# A minibinder for a deazaflavin-dependent oxidoreductase

Let's begin with a glutamate, the lone acidic residue in a site rich in arginines and nonpolar side chains. It belongs to our target, a nitroreductase family deazaflavin-dependent oxidoreductase from the Terrabacteria group.

Here is the target: MRQLNRGVVGRYGRLGPPAGMVLLLTTRGRRSGLEHVTPLQYEEIDGVFYVGSARGARADWFRNLVADPHVRLQVGQRQVEAEAEPITDPRRIADFFELRLGRHPRMMRLLLRAEGLPAGFDRSDLEAFASGKAVVALRPGPAASAAGLQG

And here is the 81-residue starting binder: MIETTVFEFVYEGEDITIRVRVEIVRYTGYGGVKVEMDPPQPDELKPVLRLLVYDMAPSVSEEELKEYQKRAIAAVIEENR

Every structure and binding effect you'll meet was computed, so none is an experimental finding. Each step made substitutions in the best binder so far, which I'll call the reference.

## 1. V48Y

V48, on the binder's first helix, rested against target M107 and L110. Taken on its own, V48Y appeared to strongly disfavor predicted binding. The variant could not be placed reliably; tyrosine was probably too bulky for this nonpolar spot.

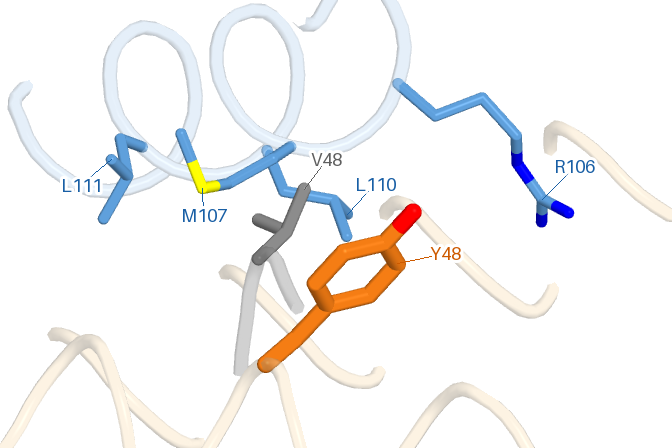
V48Y near target M107 and L110, with the old side chain gray, the new one orange and target residues blue. In every panel, a dashed line is a polar contact in that particular model; some don't hold up in repeat predictions, and the text doesn't count them.

## 2. Y68K

On the binder's second helix, Y68 lay against target E115. The Y68K variant's predicted affinity sank far below the reference. You might have expected a salt bridge, but no dependable complex emerged, so perhaps the ring's packing mattered more.

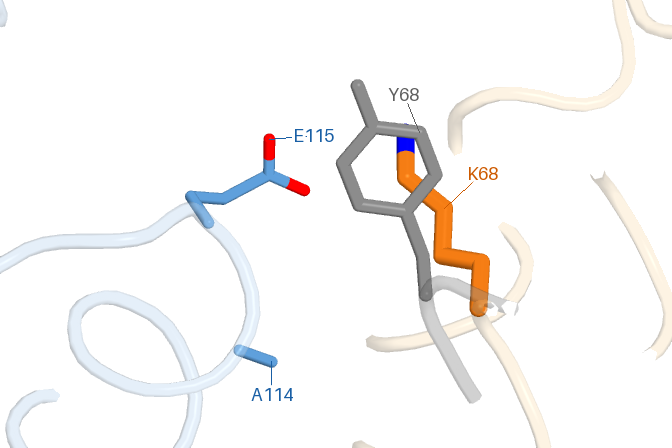
Y68K beside target A114 and E115.

## 3. V76F

Further along that helix, V76 touched target L110. The computed verdict on V76F was a gain, and it became the reference. The binder shifted, and phenylalanine reached target R106 as well as L110, plausibly covering more nonpolar surface.

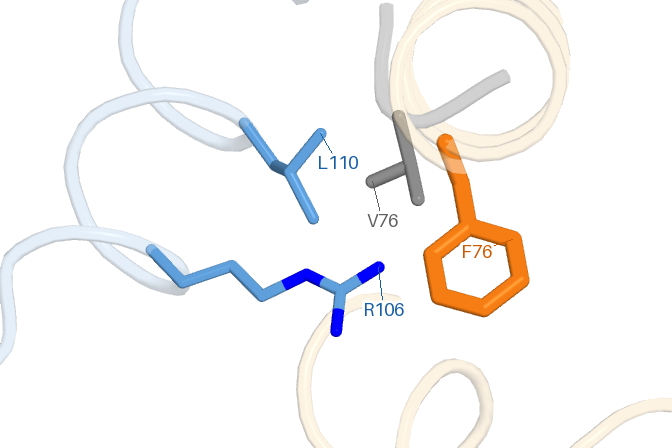
V76F beside target R106 and L110.

## 4. E79K

Near the end of that helix, E79 formed salt bridges with target R106, R109 and R113. Relative to the reference, E79K made a far poorer predicted binder. The binder moved, and lysine merely leaned on target R109, its positive charge presumably unwelcome among arginines.

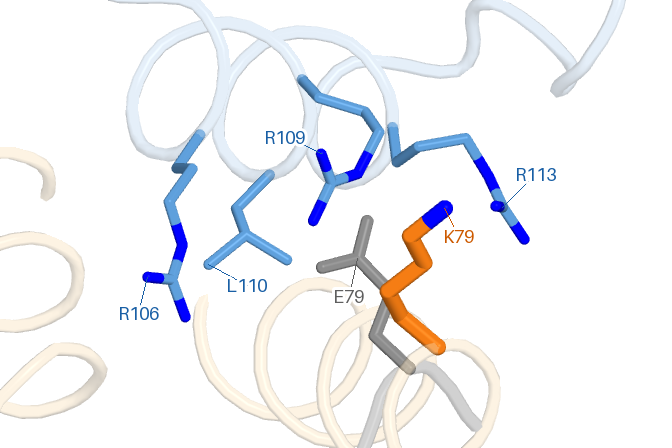
E79K among target R106, R109 and R113.

## 5. Y30V

Over on the binder's third strand, Y30 only grazed target L15 and L24. With Y30V, the binder was expected to bind far less avidly than the reference. No reliable placement emerged, and such light contacts don't explain so large a loss.

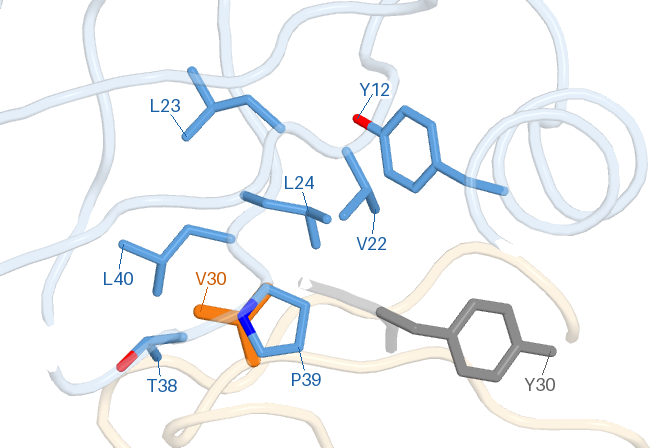
Y30V laid onto the earlier pose, near target Y12, L24 and P39.

## 6. D55T

D55, on the first helix, hydrogen-bonded to target Q41 but sat near the like charge of target E115. By itself, D55T appeared to weigh heavily against modelled binding. The complex became uncertain; the hydrogen bond may have been worth more than relief from repulsion.

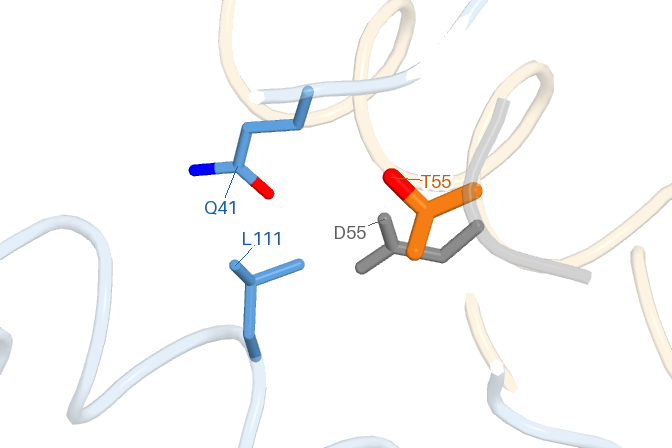
D55T beside target Q41 and L111.

## 7. P47L

Earlier in that helix, P47 had no consistent target partner. With P47L, predicted affinity rose above the reference, and the substitution was kept. Leucine met target M21, probably adding nonpolar contact while suiting a helix better than proline.

The binder also shifted. Its V33 and R50 gained hydrogen bonds to the backbone of target L15 and G16, respectively, its Y54 traded target V22 for P17, and its E79 let go of target R113.

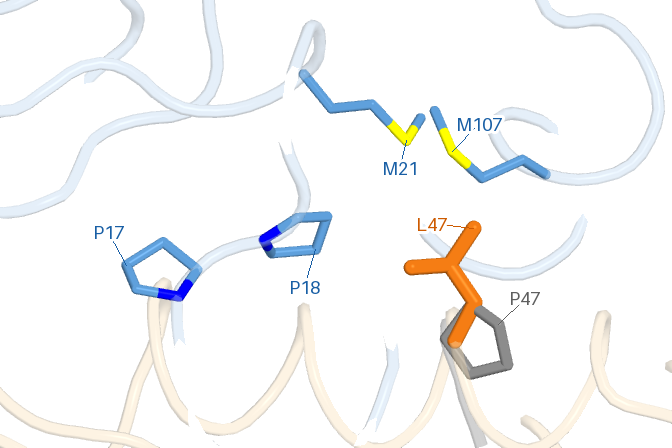
P47L near target P17, P18 and M21.

## 8. D55T

Now the same substitution met the new reference, where D55 still bonded to target Q41 near E115. The predicted verdict was a loss, though a milder one. Threonine touched Q41 without the hydrogen bond, and binder V33 lost its backbone bond to target L15. Again, aspartate's bond seemed worth keeping.

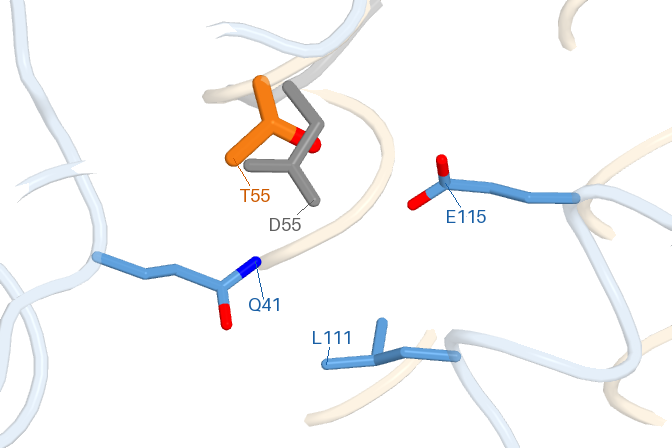
D55T among target Q41, L111 and E115.

## 9. G31M

G31, on the third strand, brushed target L15 and P17. G31M made a binder predicted to be about equivalent to the reference, and wasn't kept. Methionine's contacts stayed faint. Binder Y30 and Y54 gained hydrogen bonds to the target backbone while Y30 left target P17 and L24, perhaps an even trade.

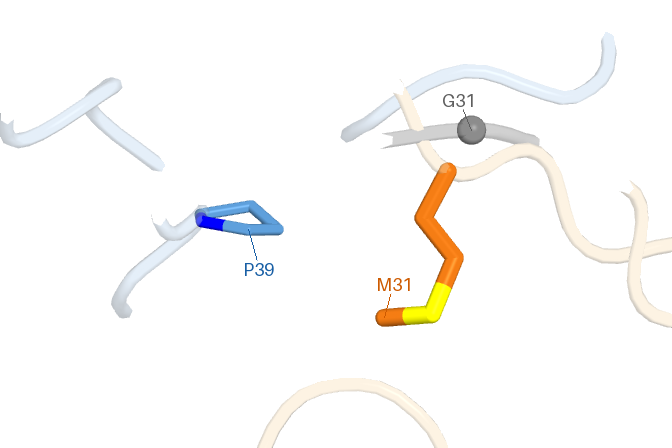
G31M beside target P39.

## 10. G32M

Next door, G32 skimmed target L15 and G16. With G32M, the binder was expected to bind about as avidly as the reference, which stayed. Methionine settled against target L15, apparently adding little.

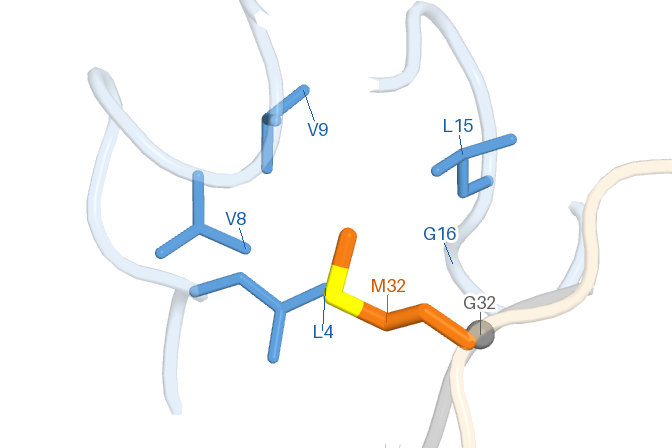
G32M near target L4, L15 and G16.

## 11. Y54L

Back on the first helix, Y54 covered target P17 and P39. Alone, Y54L appeared roughly neutral for predicted binding and was set aside. Leucine still reached both prolines, which may have sufficed even though binder V33, L47 and Y68 lost contacts.

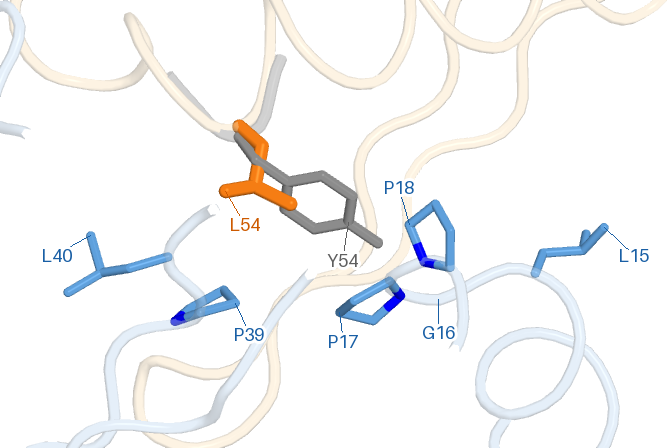
Y54L beside target P17 and P39.

## 12. E44Q

Early in that helix, E44 formed a salt bridge with target R106. The E44Q variant's computed affinity stayed about level, leaving the reference unchanged. Glutamine only brushed target R106 and M107, and binder N80 lost its hydrogen bond to R106, so these links looked dispensable.

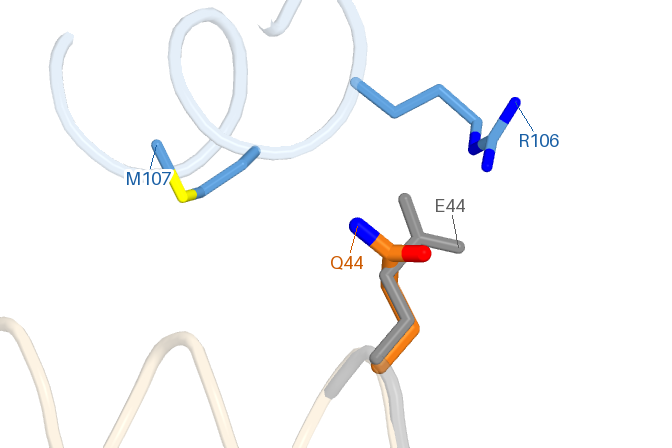
E44Q beside target R106 and M107.

## 13. R50K+D55K+A75L+E78Q

Here both helices changed. Binder R50 and D55 hydrogen-bonded to target G16 and Q41, respectively, while A75 and E78 engaged target R113. The modelled verdict was a large loss.

Binder K55 gained a salt bridge to target E115 and L75 still touched R113, but K50 and Q78 had no lasting partners. The lost polar bonds probably outweighed the new one, though we can't blame any single substitution.

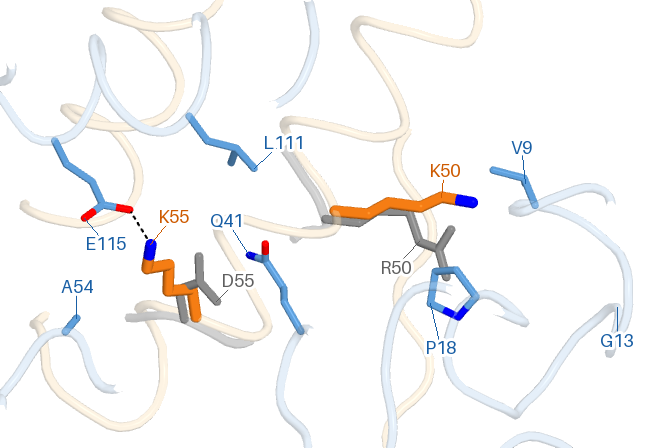
R50K+D55K near target P18, Q41 and E115.

## 14. G32S

We return to strand residue G32, in glancing contact with target L15 and G16. G32S gave a roughly equivalent predicted binder, so the reference stood. Serine, like methionine, lay against target L15, suggesting a tolerant position with little to offer.

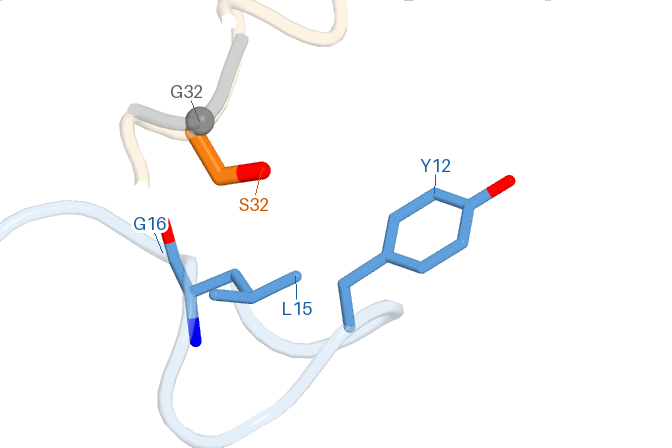
G32S near target Y12, L15 and G16.

## 15. Y30I+F76M+E78G+E79Y

Binder Y30 now sat against target P17, L24 and P39, and F76 against target L110, while E78 and E79 paired with target R113 and R109. The variant was expected to bind far less avidly than the reference. It had no trustworthy placement, plausibly because ring packing and charge pairing were disrupted together.

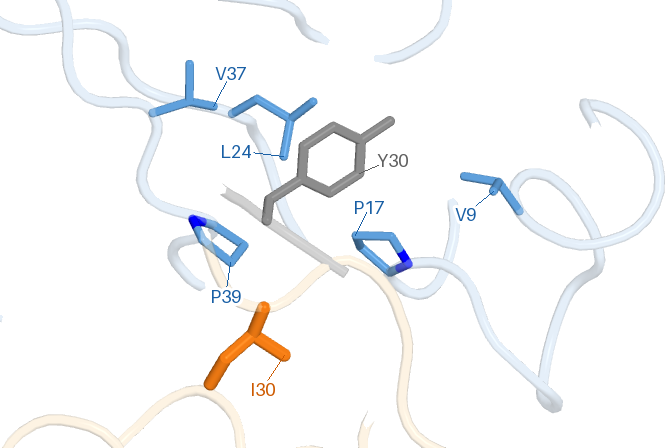
Y30I laid onto the earlier pose, near target P17, L24 and P39.

## 16. Y54F

Recall that binder Y54 rested on target P17 and P39. Taken alone, Y54F appeared about neutral for modelled binding and wasn't carried forward. Phenylalanine kept those contacts and added target G16 and P18. Together with leucine, it suggested that nonpolar bulk was enough here.

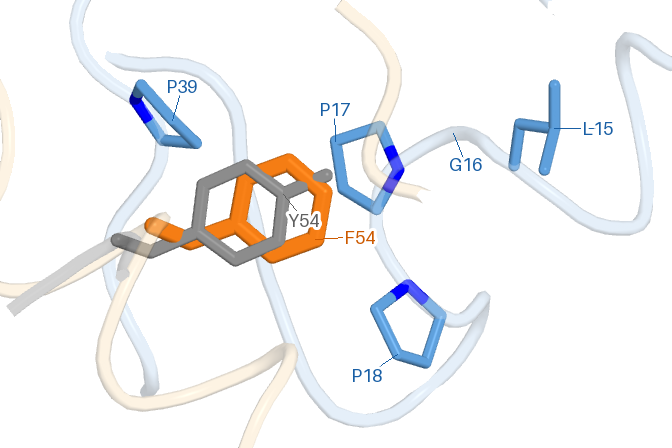
Y54F among target G16, P17, P18 and P39.

## 17. G29F+L52I+R71Y+E79Y

Binder loop residue G29 grazed target V37, and L52 touched target L111 and A114. Binder R71 bonded to the backbone of A114, and E79 paired with target R109. The variant's predicted affinity fell far below the reference.

The binder docked differently, with F29 and I52 disengaged, Y71 over by target Y12 and P17, and Y79 by target A54. These new contacts apparently couldn't replace the old, but the individual effects weren't separable.

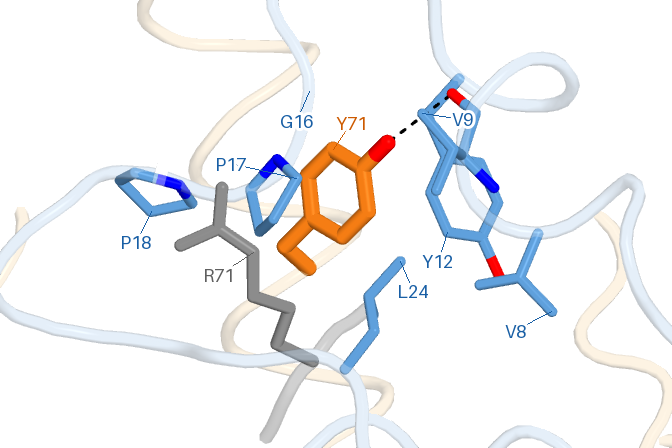
R71Y near target Y12, P17 and L24, with the old binder laid onto the new pose.

## 18. L47W+L51R+L52F+S59E

Along the first helix, L47 met target M21, L51 and L52 gathered around target L111, and S59 hydrogen-bonded to target R55. The computed verdict was a heavy loss.

The binder shifted, leaving W47 and F52 without stable partners. Its R51 bonded to target Q41 but approached R100, and its E59 approached target D60. Disrupted packing and like charges may both have contributed.

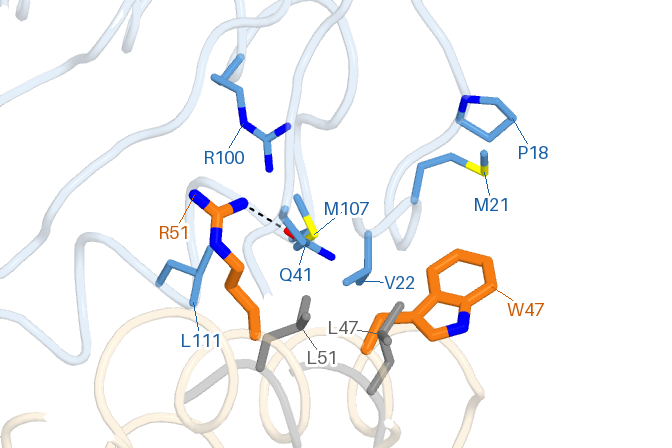
L47W+L51R near target M21, Q41, R100 and L111.

## 19. T28G+G31M+K34E+M56F

Binder loop residue T28 had no regular partner. On the third strand, G31 brushed target L15 and P17 and K34 leaned on L15, while first-helix M56 touched target A54 and E115. Together, the substitutions made a better predicted binder, which became the reference.

Binder M31 now pressed on target P39, E34 and F56 kept their predecessors' partners, and G28 stayed free. Perhaps the ring fitted more snugly, or glutamate suited this arginine-rich site. G31M alone had been neutral, and no single substitution can take the credit.

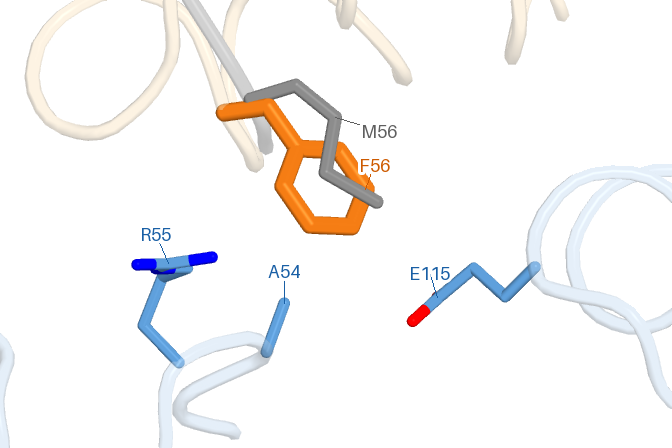
M56F beside target A54, R55 and E115.

## What this target wants

The best design combined T28G+G31M+K34E+P47L+M56F+V76F, and its predicted binding was far better than the start's.

Here is its sequence: MIETTVFEFVYEGEDITIRVRVEIVRYGGYMGVEVEMDPPQPDELKLVLRLLVYDFAPSVSEEELKEYQKRAIAAFIEENR

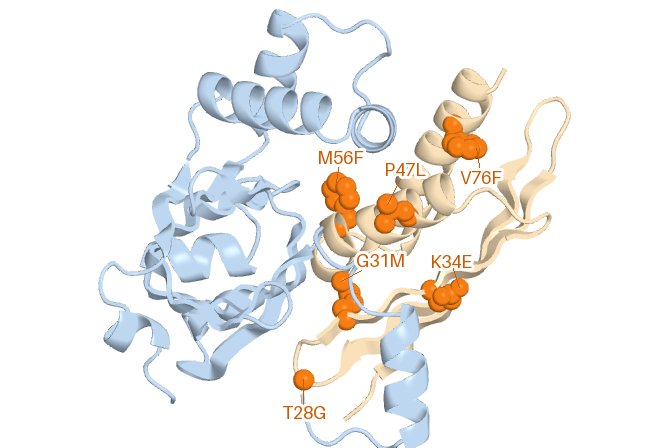
The final complex, with the target pale blue, the binder pale orange and side chains that differ from the start as orange spheres.

So what should you take home? The predictions favored nonpolar helix faces over target M21, M107, L110 and L111. Leucine at binder position 47 and phenylalanine at 76 each helped, alongside a small valine at 48 and the retained leucines at 51 and 52. They also favored glutamate at 79 facing the target's arginines, aspartate at 55 bonding to target Q41, and tyrosines at 30 and 68. Phenylalanine at 56 was favored only as part of a group.

Binder position 54 accepted other large nonpolar side chains, and 32 and 44 tolerated what was tried. What the predictions discouraged was crowding position 48, putting a positive charge at 79, removing the rings at 30 or 68, and giving up the hydrogen bond at 55 just to escape a nearby like charge.